Interviewer: The target is a DUF6950 domain-containing protein from Sphingomonadaceae, and the binder is an antibody Fv.

Target sequence: MNLLERVERTQKSIDEFFGQPFKWGEADCGILAGRHLENMGFETRLAEARRYSTELGAKRAMTALGCASMEDFIDAYGFQRIPPAMALPGDIVGFPGGSDERPWTGLGVMIDAGEHLIGFANGEVMRGPARVCTVAWRVA

Starting binder: VH: QVQLVQSGAEVKKPGASVKVSCKASGYTFADYTIHWVRQAPGQGLEWMGYIYHKYELVKYNEKFKGKATMTSDTSASTAYMELSSLRSDDTAVYYCARFESEDRLSLGYWGQGTTVTVSS VL: DIVMTQSPSTLSASVGDRVTITCKASQSITKYLAWYQQKPGKAPKLLISDATTLQSGVPSRFSGSGSGTEFTLTISSLQPDDFATYFCQQYHDNPLTFGQGTKLEIK

The two are predicted to dock like this:
């Protein structure tokens, strides 16, 4: 997949999610990541992961999939972890998310020429700087 | 056996330009980035940026934007770095480098270096 | 930019000594830390990748440890060939950055 194709498929994910309010099981970082992987042409376990409507339900769904974290959820697809410095448009990225009381690794998608990401912030999908990323996966 | 072979030493006057080449062999050139690293005399190493040939993507260290231009010729398996408006503080050894592998993203292969000397 | 700070800047040691060089990152870089050896007039040579993984062909007396912000290169029994300058480098965030170097000299 060349850069143009990565950008075009990533645009589908931007169009689907940008500005969408956060809602467990409908529009959360796991759903964003899973839908983006489908837009990139990968089969996902998204239908299994969407059977929840609360934070506790999301944790139970992850446990049922054998995942202890959002990182485990993406690792389970077999994508190579890469330094965030090497992420391309269309790669999955992780950044500090959640609340002060219950922090989570938020998931997002690298966009533009790798200078920004989309991810959930302030209750909706927003554009943020790539430098906040702590982890990345090569989607290929 | 992966090899990166750089062009020879250059002596330039202030205000000139120089184009350093890095010819790659022993692997599929388009599949890997080429990184450029400089080392001024008696100094440490400084990352300048990379070019990812497969995606036609260039990333610059902000410090070198406007000074350096990175390009490649995939048919010749060669990466280039051009330095413009040379000043005496551009005097350095310039290295090209490549990752160990797709799985190991540290710089495992290095060119021999190209010395660029800028003097009046 | 992530600042990489090596200590010591210069280290005097004898053949057979155990030597330790440390590298501190100004923020977490997880495991994305490399160690390089450089001799005068030569390109850097990769020793350790991903903080702990020894490059093929590098003697087993070299080892790396650490994660997050604190990393260590250890030479268990110093050999004459090991007198050189050593650099750490992070590749977690752009711009990629190197430590200032540690010169390892004969005592």
């Amino acid at each position: 997949m060349n850069l143009l194709e990565r950008v075009e498929r990533t645009q589908k994910s931007i169009d689907e999610f940008f500005g969408q309010p956060f809602k467990w099981g409908e529009a959360d970082c796991g759903i964003l990541a899973g839908r983006h992987l489908e837009n990139m042409g990968f089969e996902t376990r998204l239908a299994e992961a969407r059977r929840y409507s609360t934070e506790l339900g999301a944790k139970r769904a992850m446990t049922a999939l054998g995942c202890a974290s959002m990182e485990d959820f993406i690792d389970a697809y077999g994508f190579q972890r890469i330094p965030p410095a090497m992420a391309l448009p269309g790669d999955i990225v992780g950044f500090p998310g959640g609340s002060d009381e219950r922090p989570w690794t938020g998931l997002g998608v690298m966009i533009d020429a790798g200078e920004h990401l989309i991810g959930f912030a302030n209750g909706e999908v927003m554009r943020g700087p790539a430098r906040v990323c702590t982890v990345a996966w090569r989607v290929a | 056996q992966v090899q990166l072979v750089q062009s020879g030493a250059e002596v330039k006057k202030p205000g000139a330009s120089v184009k350093v080449s890095c010819k790659a062999s022993g692997y599929t050139f388009a599949d890997y980035t080429i990184h450029w690293v400089r080392q001024a005399p008696g100094q440490g190493l400084e990352w300048m940026g990379y070019i990812y040939h497969k995606y036609e993507l260039v990333k610059y260290n902000e410090k070198f934007k406007g000074k350096a231009t990175m390009t490649s010729d995939t048919s010749a398996s060669t990466a280039y770095m051009e330095l413009s408006s040379l000043r005496s503080d551009d005097t350095a050894v310039y290295y090209c480098a490549r990752f160990e592998s797709e799985d190991r993203l540290s710089l495992g292969y290095w060119g021999q270096g190209t010395t660029v000397t800028v003097s009046s | 930019d992530i600042v990489m700070t090596q200590s010591p800047s210069t280290l005097s040691a004898s053949v057979g000594d155990r030597v330790t060089i440390t590298c501190k990152a100004s923020q977490s870089i997880t495991k994305y830390l490399a160690w390089y050896q450089q001799k005068p007039g030569k390109a850097p040579k990769l020793l350790i990748s991903d903080a702990t993984t020894l490059q093929s062909g590098v003697p087993s007396r070299f080892s790396g440890s650490g994660s997050g912000t604190e990393f260590t290169l250890t030479i268990s029994s110093l050999q004459p060939d090991d007198f050189a300058t050593y650099f750490c480098q992070q590749y977690h965030d752009n711009p990629l950055t190197f430590g200032q170097g540690t010169k390892l000299e004969i005592k």

Where is the site?

Designer: It centres on target Ile82, Pro83, Pro84, Ala85 and Met86, a nonpolar stretch running from a loop into a helix. Around it lie Leu3, Arg6, Leu88, the Ala113 to Glu115 loop, Arg131, Thr134 and Arg138. Binder residues are marked HC or LC for heavy or light chain, numbered sequentially along each. All structures and changes in binding here are predicted, not measured.

Interviewer: What does HC Phe99Ile do to the starting design?

Designer: It is predicted to improve binding, and is carried forward. In CDR-H3, the phenylalanine rests against target Met86, whereas isoleucine only grazes it. HC Leu105 gains contact with target Ala85, while LC Leu96 loses target Met86. Removing the ring may let neighbouring side chains settle more comfortably.

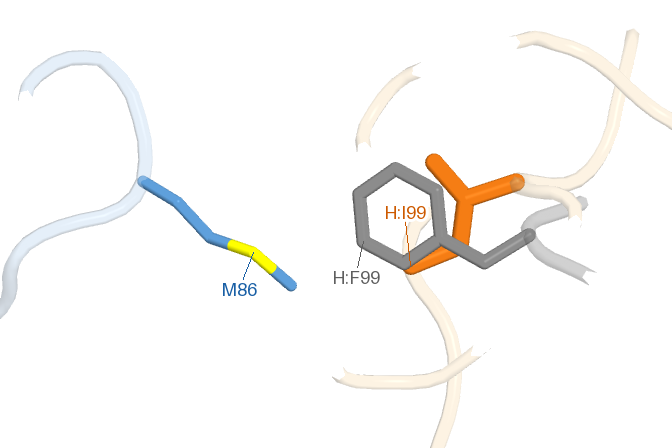
HC Phe99Ile beside target Met86, with the old side chain gray, the new one orange and the target blue. Each close-up shows one of several predicted models, with close polar atoms joined by dashes; the discussion ignores those that don't recur across predictions.

Interviewer: What about HC Glu102Lys + Leu105Lys?

Designer: That design falls far behind the best so far in the prediction. In CDR-H3, HC Glu102 brushes target Met86, and HC Leu105 lies against target Ala85 and Met86. With both lysines, no reliable pose emerges. A charge on that nonpolar patch could be costly, but neither substitution can be blamed alone.

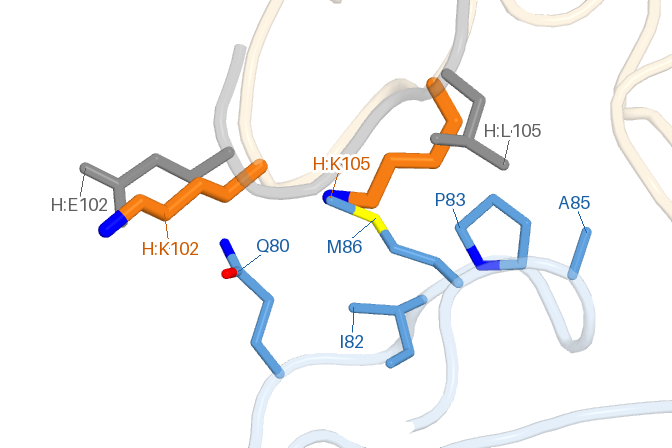
HC Glu102Lys + Leu105Lys laid onto the earlier pose, with target Gln80, Ile82, Pro83, Ala85 and Met86.

Interviewer: And LC Asn94Trp?

Designer: It gives a much poorer predicted binder. This CDR-L3 asparagine sits against target Ala85 and hydrogen bonds to its backbone. With tryptophan, the binder cannot be placed confidently. The large ring probably neither fits nor reproduces the amide's bond.

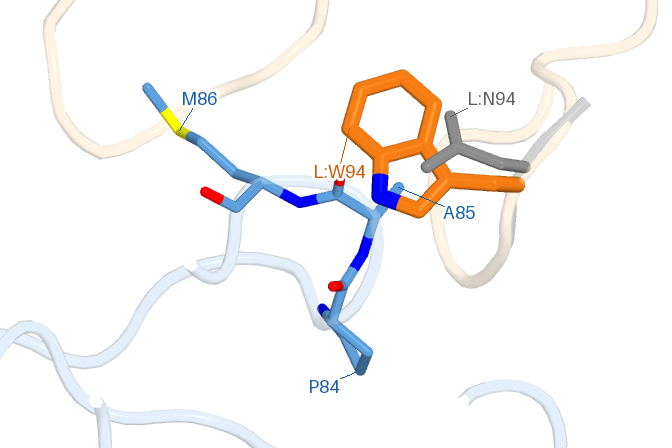
LC Asn94Trp laid onto the earlier pose, with target Pro84, Ala85 and Met86.

Interviewer: How does HC Tyr50Gln fare?

Designer: It is predicted to impair binding severely. In the best design so far, this CDR-H2 tyrosine hydrogen bonds to the backbone of target Ala85; with glutamine, the pose is uncertain. Glutamine can form hydrogen bonds too, but may lack the necessary reach and rigidity.

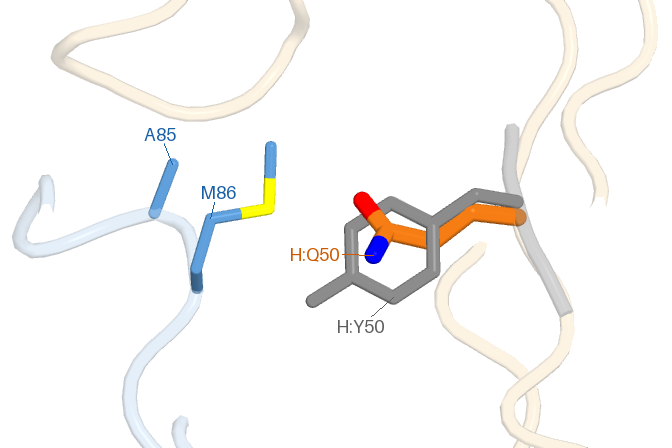
HC Tyr50Gln with target Ala85 and Met86.

Interviewer: What happens with HC Ser101Phe?

Designer: The prediction puts it far behind. The CDR-H3 serine makes only glancing contact with target Met86, yet phenylalanine leaves no dependable pose. So slight a contact doesn't explain the result, though a bulky ring might disturb the loop.

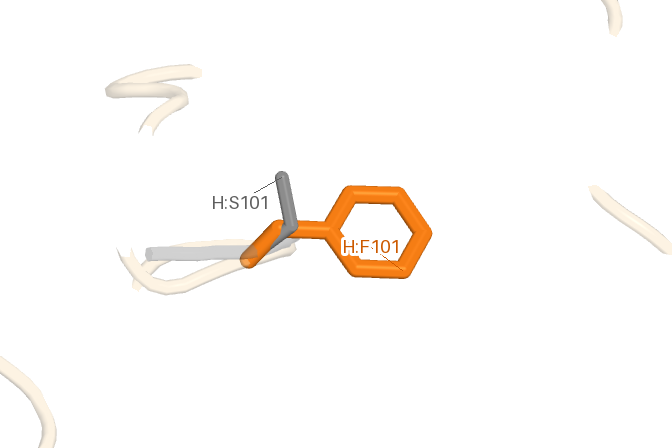
HC Ser101Phe, with no target residue close enough to be drawn.

Interviewer: And HC His53Ala?

Designer: This is a better predicted binder and becomes the best design so far. Neither histidine nor alanine keeps steady contact with the target from this CDR-H2 position, so the contacts offer no explanation. Any effect is presumably indirect.

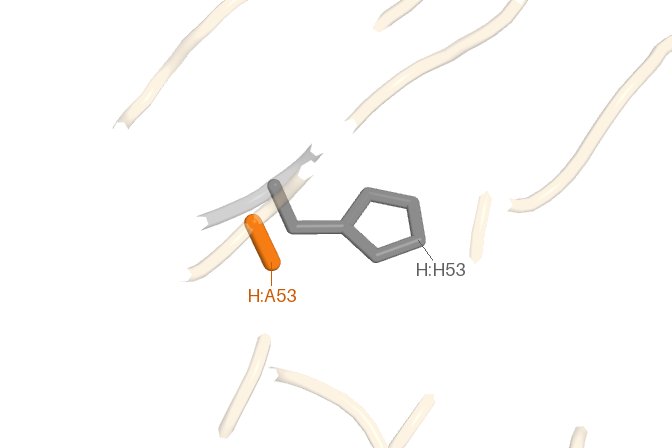
HC His53Ala, with no target residue near enough to appear.

Interviewer: What does HC Leu105Phe do?

Designer: Predicted binding is about the same, so leucine stays. Leucine touches target Ala85 and Met86, while phenylalanine covers Ile82, Pro83 and Met86, and the pose shifts. HC Tyr50 gains a hydrogen bond to the target Ala85 backbone and contact with Met86, and HC Tyr52 meets target Leu88. However, HC Leu57 leaves target Leu3, and HC Lys59 loses its bond to the target Ala113 backbone and its salt bridge with Glu115. The gains and losses appear to cancel.

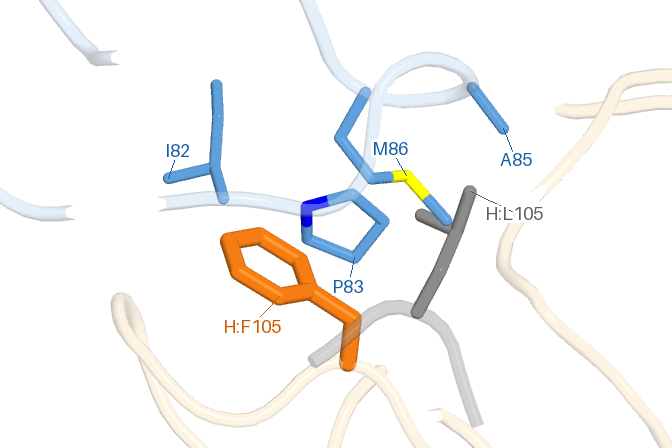
HC Leu105Phe with target Ile82, Pro83, Ala85 and Met86.

Interviewer: How about LC Tyr32Val?

Designer: It comes out behind in the prediction. The CDR-L1 tyrosine spans target Pro83 and Pro84, but valine reaches only Pro83. HC Leu57 also loses target Leu3. Aromatic rings stack well against prolines, and valine is probably too short to cover both.

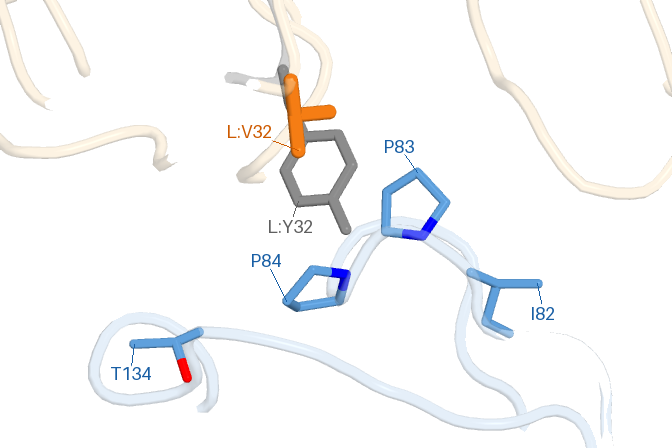
LC Tyr32Val with target Ile82, Pro83, Pro84 and Thr134.

Interviewer: And HC Ile99Gly + LC Asp93Ser?

Designer: The pair is roughly level in the prediction and is not kept. Glycine gives up isoleucine's faint contact with target Met86. In CDR-L3, the aspartate lies against target Arg131, whereas serine just brushes target Ala85. HC Tyr55 and HC Leu57 lose target Leu3, and HC Asp103 loses a hydrogen bond to target Gln80. These contacts may matter little, or one substitution may offset the other.

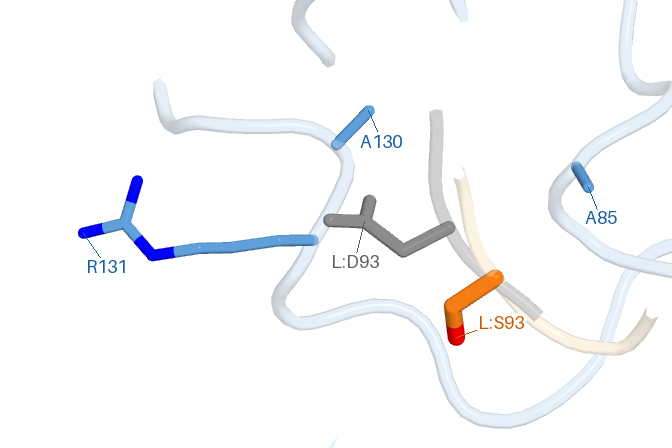
LC Asp93Ser with target Ala85, Ala130 and Arg131.

Interviewer: What comes of LC Thr30Val?

Designer: It comes out ahead in the prediction and joins the best design so far. Both side chains rest on target Thr134 from CDR-L1. Nearby, LC Tyr32 gains a hydrogen bond to that residue's backbone, and LC His92 gains contact with target Arg131. Valine keeps threonine's branched shape with a methyl replacing the hydroxyl, which may seat the loop more snugly.

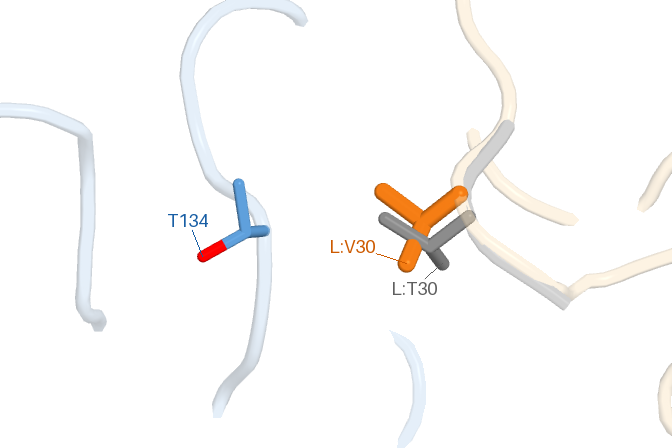
LC Thr30Val with target Thr134.

Interviewer: What about LC Asn94Gly?

Designer: It is predicted to impair binding greatly. The asparagine here hydrogen bonds to the backbones of target Ala85 and Gly114, and with glycine no convincing pose is found. Losing the side chain probably breaks a bridge between two parts of the site and may loosen the loop.

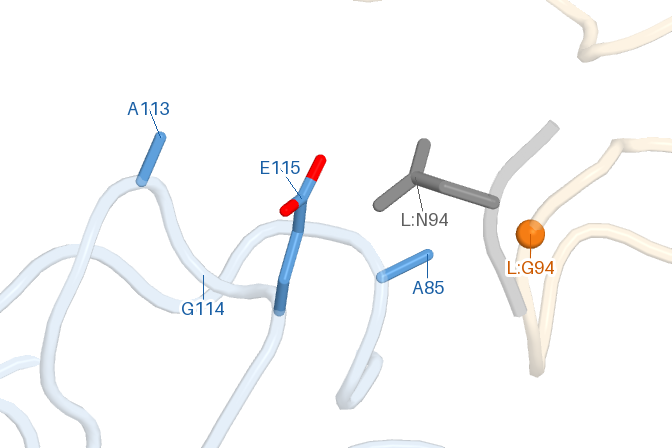
LC Asn94Gly with target Ala85, Ala113, Gly114 and Glu115.

Interviewer: How does HC Tyr52Asp + Leu105Pro fare?

Designer: It is a better predicted binder, and both substitutions are kept. The CDR-H2 tyrosine only skims target Leu88 and Arg138, and aspartate has no lasting contact. Proline lies on target Pro83 and Met86, where leucine meets Ala85 and Met86. HC Glu102 gains a salt bridge with target Arg138, HC Tyr50 contacts target Met86, and LC Tyr32 settles against target Thr134. HC Tyr55 loses target Leu3, and HC Asp103 its bond to target Gln80. Proline may stiffen CDR-H3 while keeping the contact nonpolar, but the credit cannot be divided.

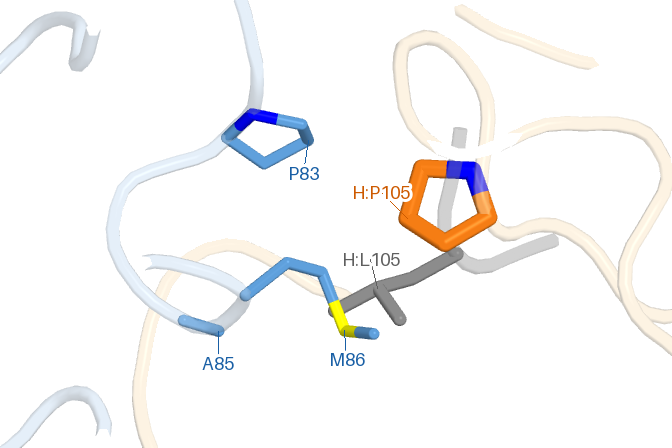
HC Leu105Pro with target Pro83, Ala85 and Met86.

Interviewer: And LC Asn94Asp?

Designer: That design is a far poorer predicted binder. Asparagine bonds to the backbones of target Ala85 and Gly114, while aspartate puts a negative charge near target Glu115. LC Gln27, LC Val30 and LC Tyr32 also lose contact with target Arg131, Thr134 and Pro84, respectively. Aspartate is similar in size but lacks the amide's hydrogen bond donor. Together with tryptophan and glycine, it suggests this position needs a compact, neutral donor.

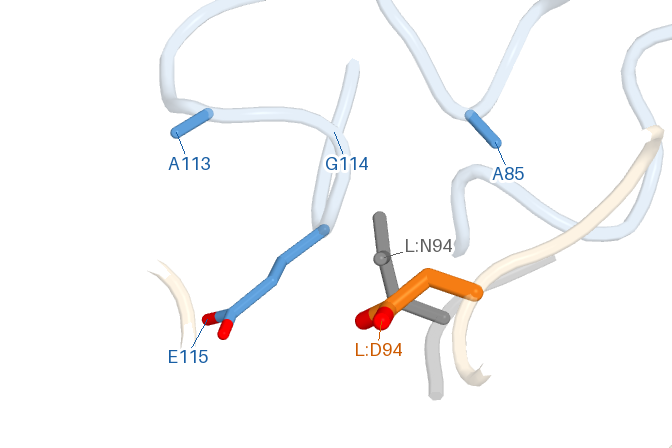
LC Asn94Asp with target Ala85, Ala113, Gly114 and Glu115.

Interviewer: What does HC Tyr55Trp do?

Designer: It leaves predicted binding essentially unchanged, so tyrosine stays. From CDR-H2, both rings lie against target Arg6 and Leu88, and tryptophan also reaches Asn2. Either aromatic seems adequate there.

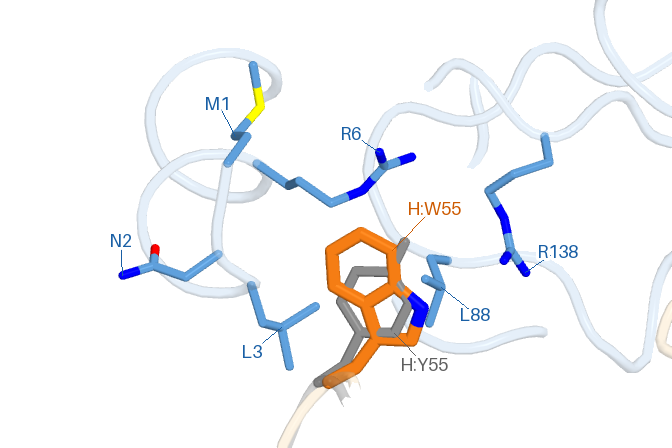
HC Tyr55Trp with target Met1, Asn2, Leu3, Arg6, Leu88 and Arg138.

Interviewer: Which design ranks highest overall?

Designer: The one carrying HC Tyr52Asp + His53Ala + Phe99Ile + Leu105Pro and LC Thr30Val. It is a far better predicted binder than the start, with a confidently modelled interface.

Its sequence: VH: QVQLVQSGAEVKKPGASVKVSCKASGYTFADYTIHWVRQAPGQGLEWMGYIDAKYELVKYNEKFKGKATMTSDTSASTAYMELSSLRSDDTAVYYCARIESEDRPSLGYWGQGTTVTVSS VL: DIVMTQSPSTLSASVGDRVTITCKASQSIVKYLAWYQQKPGKAPKLLISDATTLQSGVPSRFSGSGSGTEFTLTISSLQPDDFATYFCQQYHDNPLTFGQGTKLEIK

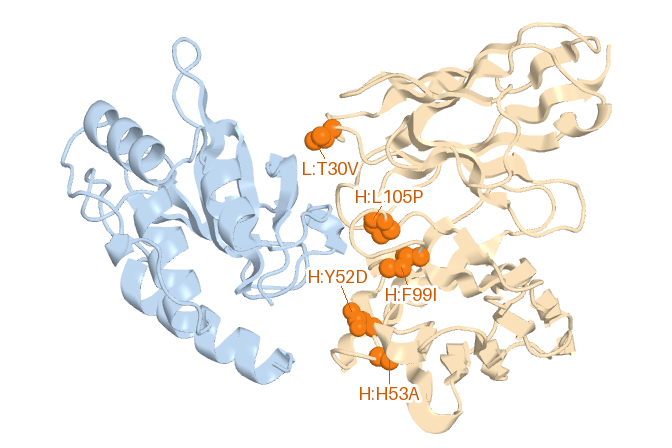
The whole final complex, with the target pale blue, the binder pale orange and side chains that differ from the start as orange spheres.

Interviewer: What does this target want from a binder?

Designer: The predictions favor nonpolar cover over target Pro83, Pro84 and Met86, together with hydrogen bonds to the target backbone. That means tyrosines at HC 50 and LC 32, a nonpolar residue at HC 105, and asparagine at LC 94 bridging target Ala85 and Gly114. LC His92 adds backbone bonds, and HC Lys59 and HC Glu102 pair with target Glu115 and Arg138, though no design isolates their contributions.

Around that core, the predictions prefer valine to threonine at LC 30, isoleucine to phenylalanine at HC 99, and alanine to histidine at HC 53, while accepting tyrosine or tryptophan at HC 55. They disfavor replacing LC Asn94, trading the core tyrosines for smaller side chains, adding bulk at HC 101, and placing lysines together at HC 102 and HC 105.